Side-chain swaps in a minibinder against a TetR-type protein

The target is a bacterial HTH tetR-type domain-containing protein.

Target sequence: MRVRTEAKREAILESAAQVFMEMGYERASMAEIADRTVCSKPTLYSYFPSKAELFFGAINHKLGRQVETVYAELQSHAPEEPWPVLTRLGEHHIATMVSPEVSAITRLVTTTMTNRDDAERFWELSYKRLVEIIETYLIAATEAGRLNVRNARVAAQHLLALYEAEVNWSGPVGFSPNLSLGMIQKATERAVKVFLAAYGRECEVVRR

Starting binder: SSEEDARAAVRAFREFQQAIWSGRLNPEKAEDFARRFGELYKQTDNPGIQNFLIRQALEVIMQHPDNPEIYAIVREAFR

Here is the predicted structure of the unmutated complex.
Amino acid sequence: MRVRTEAKREAILESAAQVFMEMGYERASMAEIADRTVCSKPTLYSYFPSKAELFFGAINHKLGRQVETVYAELQSHAPEEPWPVLTRLGEHHIATMVSPEVSAITRLVTTTMTNRDDAERFWELSYKRLVEIIETYLIAATEAGRLNVRNARVAAQHLLALYEAEVNWSGPVGFSPNLSLGMIQKATERAVKVFLAAYGRECEVVRR
Amino acid sequence: SSEEDARAAVRAFREFQQAIWSGRLNPEKAEDFARRFGELYKQTDNPGIQNFLIRQALEVIMQHPDNPEIYAIVREAFR
């Protein structure tokens, strides 16, 4: 794909995301999005053949940007001690998951889906993508002698579940609209401690 | 109050989880939970509670993704 074409595609996706967030899926139109992007309606259709395709493209674009800020560097940290790497990853993941931006995207998608195919597309753009990125890191970190992971796909799923555990089960304690940095740090530390007990080297387990 | 809103949301959540664990979450009960989460969503101004309820609505859909009614019910409940 040429760089100029990708830049135009990204501009369309950014504008479309804003329109969908402001108006909702039903009220948003291809004409409104074309106007905001300063492109013709036929040009918009040449990139995205339908409002549904544009919608999921915009969701993918927004979620991808959230993932790339920290996860893009994850592989380069595979030779390093896992505790600081997994702690930073977990703090970022929890903060991102509860952020106003991701919460708004989640609401938009949850109220827009119409069938199983839509639900599967969202799952692929969110959870599955994260599992694959973490899986790749866990393989590399195990090859570097930092972890003892045999099934990296399952271990990645375990890690995400551990990070999310206290947020997803945050009854009265967890309904703070402003989840503090300290709360995120402590939840992450507990998650990483459990993960390394199962997948870390023996000396890491004993020290904890 | 936010505390009363939180208690109602937690009660609904616990009942929902219990229905899942017991294998008693049929399509009609899932629809009822979606409506209940939406009602609670509309009753509170607390963003943390609202975000929690949206995540529960997403879980309702994922429990019954082949139920064509669930999508419209969630959309209407959170409109």
């Amino acid at each position: 794909m040429r760089v100029r074409t990708e830049a135009k595609r990204e501009a369309i996706l950014e504008s479309a995301a804003q329109v969908f967030m402001e108006m909702g899926y039903e009220r948003a139109s291809m004409a409104e999005i074309a106007d905001r992007t300063v492109c013709s309606k036929p040009t918009l259709y040449s990139y995205f053949p339908s409002k549904a395709e544009l919608f999921f493209g915009a969701i993918n674009h927004k979620l991808g940007r959230q993932v790339e800020t920290v996860y893009a560097e994850l592989q380069s940290h595979a030779p390093e001690e896992p505790w600081p790497v997994l702690t930073r990853l977990g703090e970022h993941h929890i903060a991102t998951m509860v952020s106003p931006e991701v919460s708004a995207i989640t609401r938009l998608v949850t109220t827009t889906m119409t069938n199983r195919d839509d639900a599967e597309r969202f799952w692929e753009l969110s959870y599955k993508r994260l599992v694959e990125i973490i899986e790749t890191y866990l393989i590399a970190a195990t090859e570097a002698g930092r972890l003892n992971v045999r099934n990296a796909r399952v271990a990645a799923q375990h890690l995400l579940a551990l990070y999310e555990a206290e947020v997803n089960w945050s009854g009265p304690v967890g309904f703070s609209p402003n989840l503090s940095l300290g709360m995120i740090q402590k939840a992450t530390e507990r998650a990483v401690k459990v993960f390394l007990a199962a997948y870390g080297r023996e000396c890491e387990v004993v020290r904890r | 109050s936010s505390e009363e809103d939180a208690r109602a949301a937690v009660r609904a959540f616990r009942e929902f989880q219990q229905a899942i664990w017991s294998g008693r979450l049929n399509p009609e009960k899932a629809e009822d939970f979606a409506r209940r989460f939406g009602e609670l969503y509309k009753q509170t101004d607390n963003p943390g509670i609202q975000n929690f309820l949206i995540r529960q609505a997403l879980e309702v859909i994922m429990q019954h993704p082949d139920n064509p009614e669930i999508y419209a019910i969630v959309r209407e409940a959170f409109r």

Every structure and outcome here is computed, not measured in an assay.

What is the expected binding outcome of Phe13Arg, in the binder's first helix?

Prediction: Probably improved binding. Both side chains rest on Trp169, in a target loop, so the contacts alone do not explain the gain. Arginine may suit this ring because its flat, positively charged tip can lie against an aromatic face. This mutant becomes the incumbent, the best design so far and the base for further swaps.

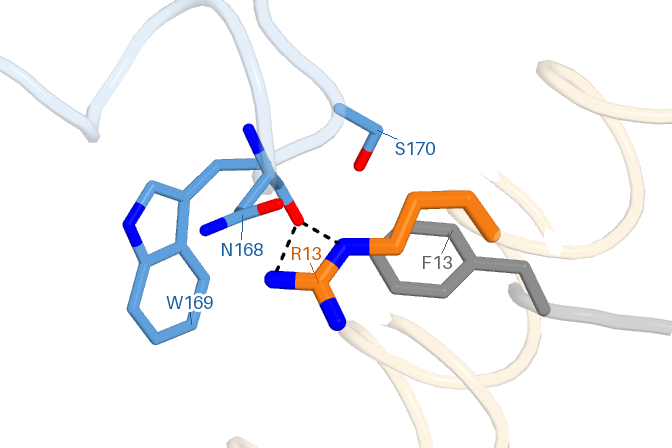
Phe13Arg beside target Asn168, Trp169 and Ser170, with the old side chain gray, the new one orange and target residues blue. Here and below, any dashes link polar atoms that lie close in one sampled model; the discussion ignores those that don't recur across predictions.

Would Leu58Trp, in the third helix, hurt the binder's grip on the target?

Prediction: Yes, it would weaken binding greatly. Leucine sits against target Phe122. Tryptophan keeps that contact and reaches target Met113 and Ala119, but binder Met62 loses its hold on Ala119. The bulky ring probably crowds its neighbor out. Leu58 stays.

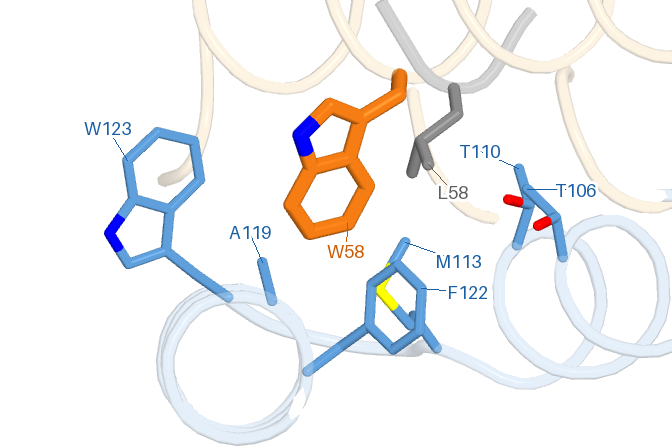
Leu58Trp with target Met113, Ala119 and Phe122.

Does Met62Tyr, a turn further along that helix, damage the interface?

Prediction: No, it likely benefits binding. Methionine touches only target Ala119, whereas tyrosine lies against Ala119 and Trp123 and hydrogen-bonds to their backbone. Binder Leu58 also picks up target Met113. A ring tipped with a hydroxyl seems to suit this helix, offering both nonpolar surface and a polar anchor. Phe13Arg/Met62Tyr is the new incumbent.

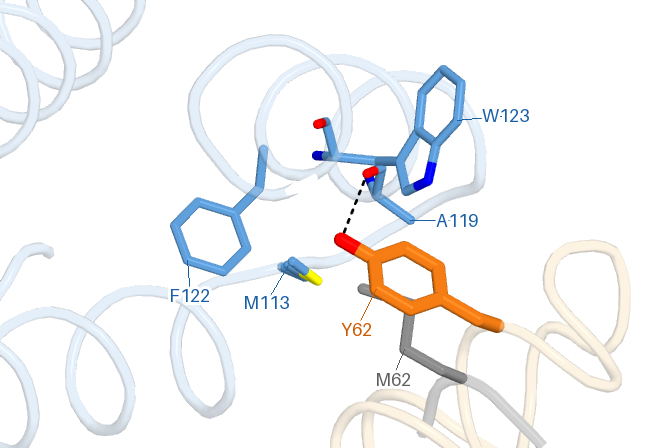
Met62Tyr with target Met113, Ala119, Phe122 and Trp123.

Does Arg79Gln, at the binder's C-terminus, bind better or worse than the incumbent?

Prediction: Neither; binding looks about equal. Arginine only grazes target Arg107, and glutamine makes no lasting contact, so little seems to be at stake. The incumbent stands.

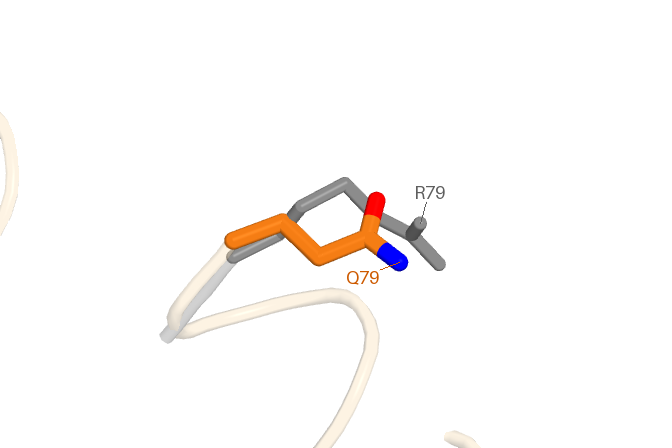
Arg79Gln, with no target residue near enough to draw.

Is Val10Gln, in the first helix, likely to strengthen binding?

Prediction: No, it is probably neutral. Valine leans on target Phe175, and the longer glutamine leans on target Trp169 instead. One aromatic partner may compensate for the other. Val10 is kept.

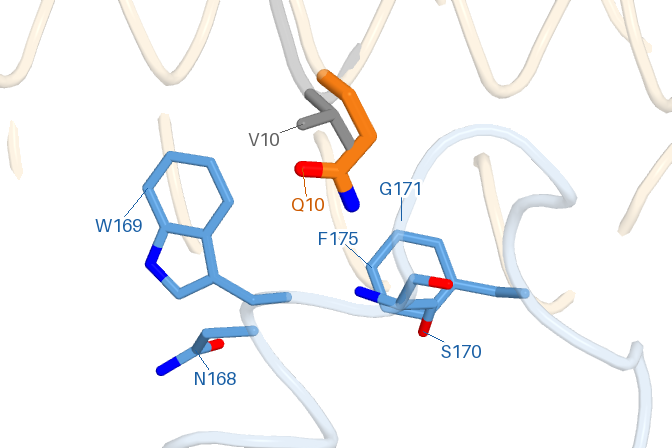
Val10Gln near target Trp169 and Phe175.

Is Asp45Lys, in the loop after the second helix, a good or bad idea for binding?

Prediction: Neither, really; binding holds steady. Neither side chain engages the target consistently, which probably explains why reversing the charge matters so little. The swap is not adopted.

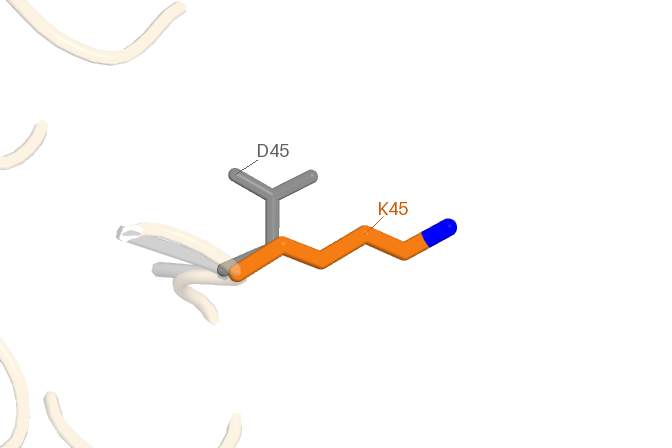
Asp45Lys, with no target residue within drawing range.

What should we expect from Phe78Leu, near the end of the fourth helix?

Prediction: Greatly diminished binding, with no reliable placement of the binder on the target. Phe78 hydrogen-bonds to target Arg107 through its own backbone, which leucine could also do, so that contact does not explain the loss. The ring may help hold this end of the binder in shape. Phe78 stays.

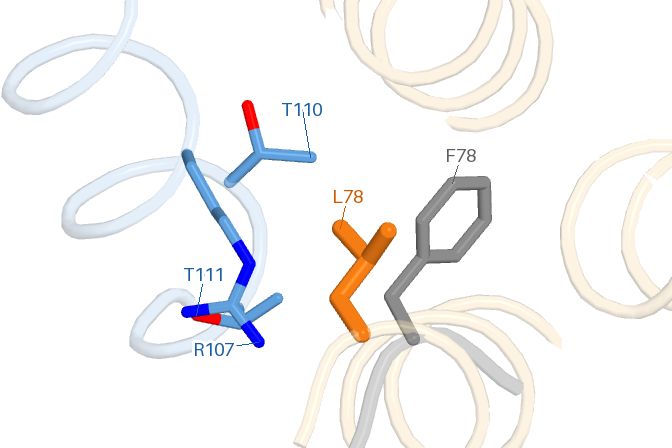
Phe78Leu laid onto the earlier design's pose, with target Arg107, Thr110 and Thr111.

Would Ile54Gln, in the third helix, loosen the binder's grip?

Prediction: Yes, it would weaken binding. Isoleucine nestles against Thr106 and Arg107 on a target helix. Glutamine keeps Arg107 and hydrogen-bonds to the backbone of target Ser103, but lets go of Thr106. The new bond apparently cannot repay the lost nonpolar fit, and the incumbent keeps Ile54.

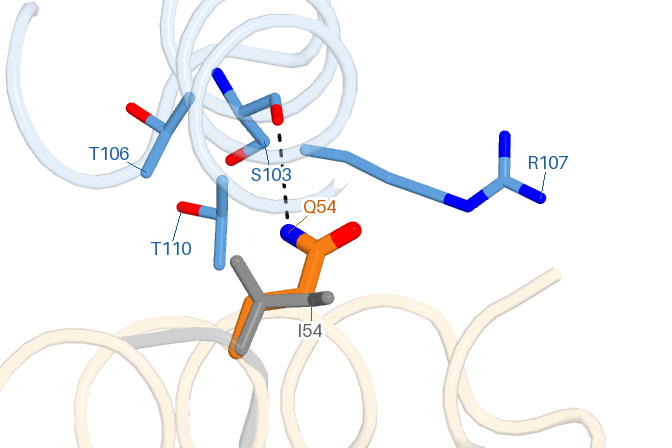
Ile54Gln with target Ser103, Thr106 and Arg107.

Does Leu40Gln, in the second helix, harm the interface?

Prediction: No, binding likely holds. Position 40 has no stable contact with the target before or after. Elsewhere, binder Arg55 gains a hydrogen bond to target Asn168, with no clear benefit. The incumbent is unchanged.

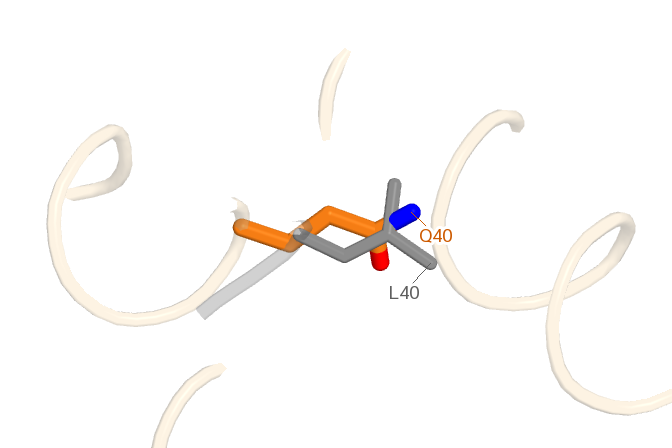
Leu40Gln, with no target residue close enough to show.

Does Leu58Tyr leave binding better or worse than the incumbent's?

Prediction: Much worse, and the complex can no longer be modelled with confidence. Leucine now fits against target Met113 and Phe122. With tryptophan and tyrosine both faring badly, this site probably lacks room for a large ring. Leu58 is retained.

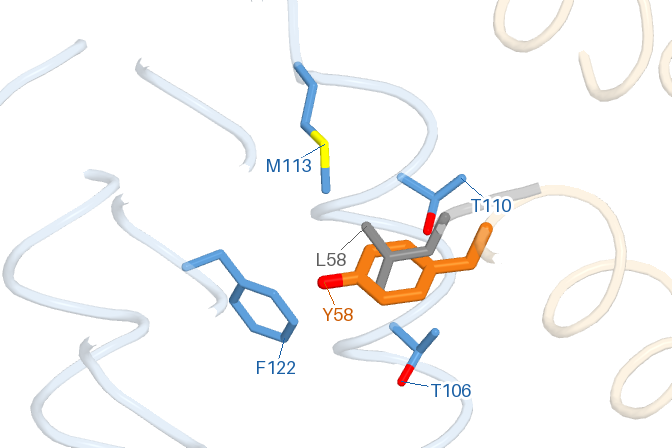
Leu58Tyr with target Thr106, Thr110, Met113 and Phe122.

Is Asn46Ile, in the loop before the third helix, likely to tighten binding?

Prediction: No, it is probably neutral. Asparagine merely brushes target Phe175 and Pro177, and isoleucine settles against neither, so its nonpolar surface seems to go unused. Asn46 remains.

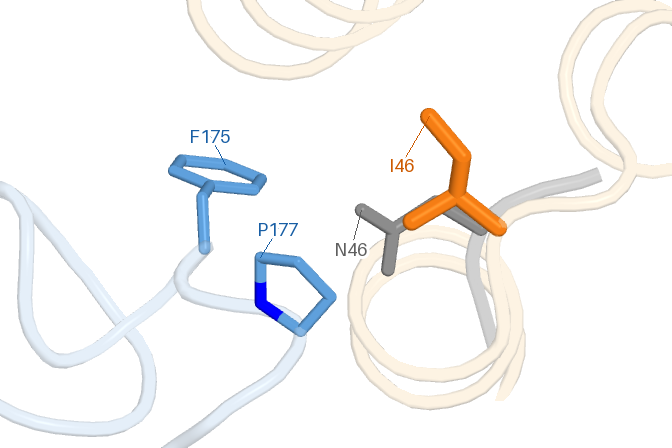
Asn46Ile near target Phe175 and Pro177.

Would Glu3Gly, at the start of the first helix, be a good or bad idea?

Prediction: Neither; binding stays about level. Glycine gives up glutamate's contact with target Pro172. Binder Phe52 shifts from target Phe175 to Pro177, binder Ile54 shifts from target Thr106 to Thr110, and binder Leu58 also reaches Thr110. The interface appears to absorb the loss, and the incumbent stands.

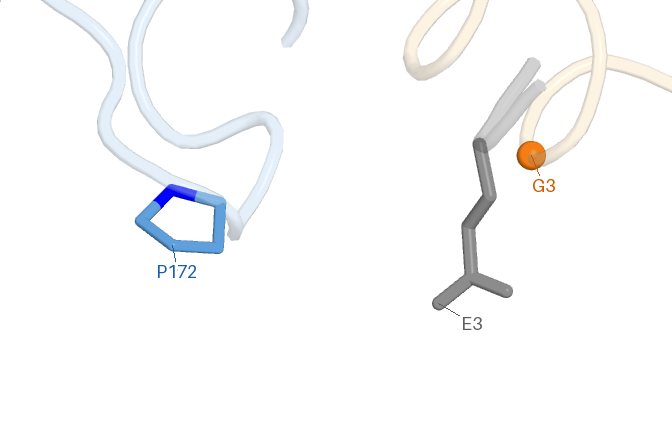
Glu3Gly beside target Pro172.

What is the expected outcome of Tyr62Thr, in the third helix?

Prediction: Sharply diminished binding. Threonine loses the packing and backbone hydrogen bonds that tyrosine makes with target Ala119 and Trp123, and binder Leu58 slips off target Met113. Threonine has a hydroxyl too, but is presumably too short to deliver it. Tyr62 stays.

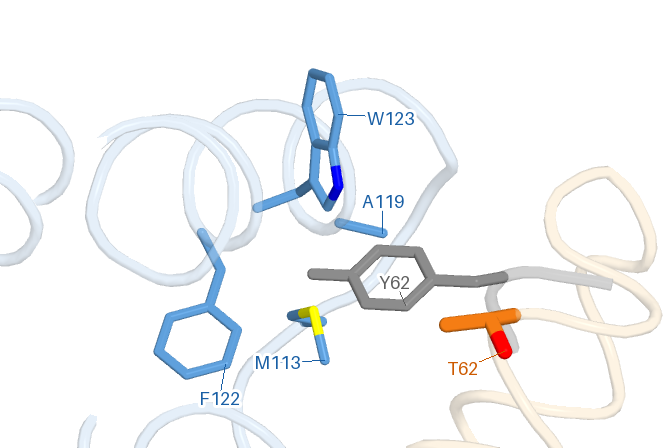
Tyr62Thr with target Met113, Ala119, Phe122 and Trp123.

Would Ile49His, early in the third helix, hurt the binder's hold?

Prediction: No, binding should hold steady. Histidine rests on target Phe175 as isoleucine does, suggesting that either shape can cover this ring. Binder Ile54 and Leu58 gain target Thr110, while binder Gln17 loses target Trp169. The swap is not carried forward.

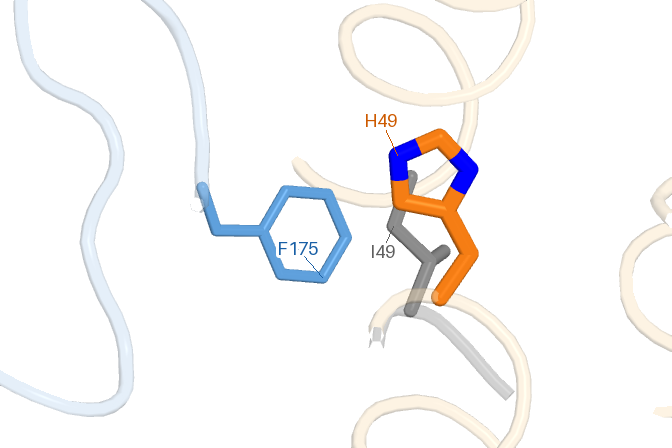
Ile49His beside target Phe175.

Does Arg13Leu, in the first helix, damage the interface?

Prediction: Yes, binding likely suffers. Leucine still touches target Trp169, and binder Tyr41 even adds packing against target Arg107. Since arginine outperforms both phenylalanine and leucine, its charge or reach probably offers something that nonpolar contact alone does not. Arg13 is kept.

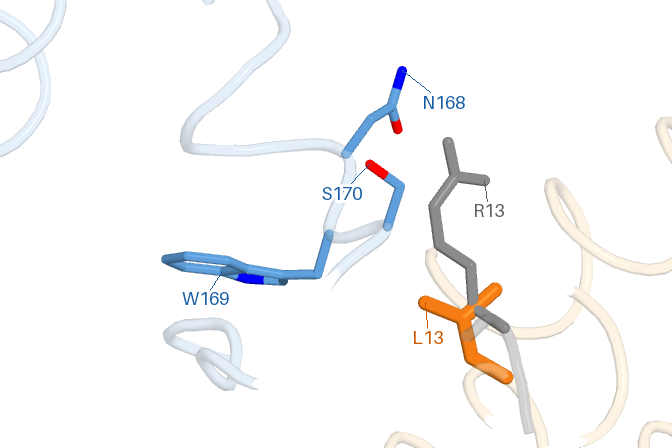
Arg13Leu with target Asn168, Trp169 and Ser170.

Is binding better or worse with Tyr71Leu, in the fourth helix?

Prediction: Far worse, and no dependable bound arrangement emerges. Tyrosine lies along the target loop of Met113, Thr114 and Asn115 and hydrogen-bonds to the backbone of target Asn115 and Arg116. Leucine has neither the broad ring nor the hydroxyl, and losing either could be responsible. Tyr71 stays.

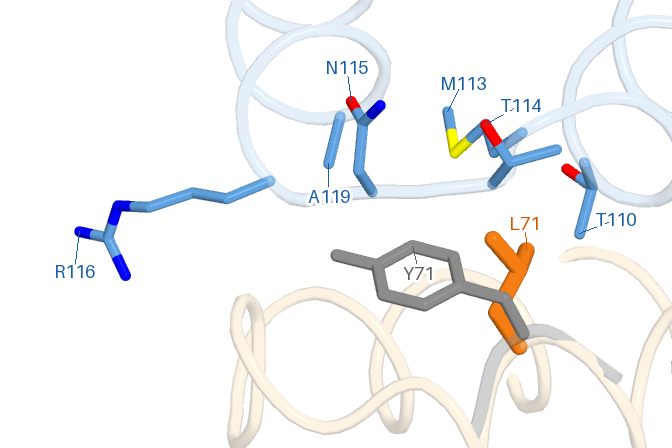
Tyr71Leu laid onto the earlier design's pose, with target Met113, Thr114, Asn115 and Arg116.

Is Pro65Ala, in the loop after the third helix, likely to strengthen binding?

Prediction: No, it probably weakens it. Both residues touch target Arg116, but other contacts move. Binder Tyr62 loses its hydrogen bond to the backbone of target Trp123, binder Gln17 leaves target Trp169, and binder Val10 trades target Phe175 for Pro177. Binder Arg13 gains hydrogen bonds to the backbone of target Trp169 and Ser170, apparently too little to compensate. Proline's rigidity may help keep the binder aligned, and Pro65 remains.

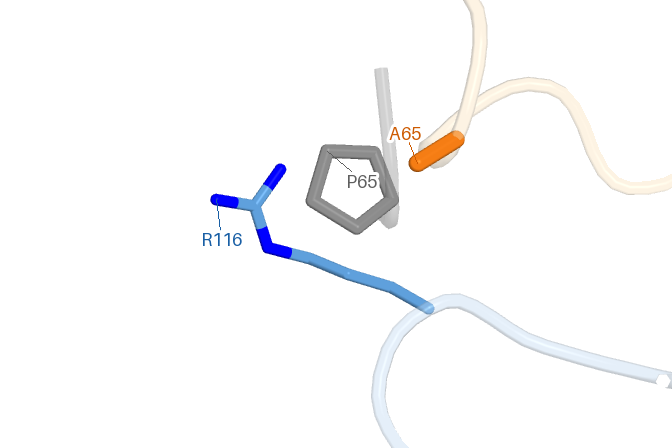
Pro65Ala beside target Arg116.

The best design overall is Phe13Arg/Met62Tyr, which has a confidently modelled interface and is predicted to bind far better than the starting binder.

Final binder: SSEEDARAAVRARREFQQAIWSGRLNPEKAEDFARRFGELYKQTDNPGIQNFLIRQALEVIYQHPDNPEIYAIVREAFR

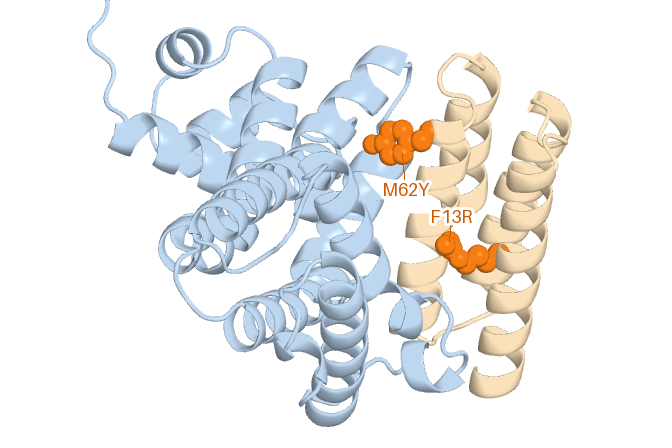
The final complex, with the target pale blue, the binder pale orange and the changed side chains, Arg13 and Tyr62, as orange spheres.

For this target, the predictions favor tyrosines at binder positions 62 and 71, where they both pack and hydrogen-bond to the target's backbone, Tyr62 at Ala119 and Trp123, and Tyr71 around Met113 to Arg116. They favor moderately sized nonpolar side chains in the third helix, Ile54 against target Thr106 and Arg107 and Leu58 against target Met113 and Phe122. Arginine is preferred at binder position 13, facing target Trp169, as are proline at 65 and phenylalanine at 78.

The binder's hydrogen bonds from Tyr41 to target Arg107 and from Asn51 to target Ser103, and the salt bridge from its Asp66 to target Arg116, appear in both the starting and final models but are untested. Binder positions 3, 10, 40, 45, 46, 49 and 79 each tolerate the swap tried without a predicted gain. Above all, the predictions argue against large rings at 58 and smaller side chains at 62, 71 or 78, and less strongly against glutamine at 54, leucine at 13 and alanine at 65.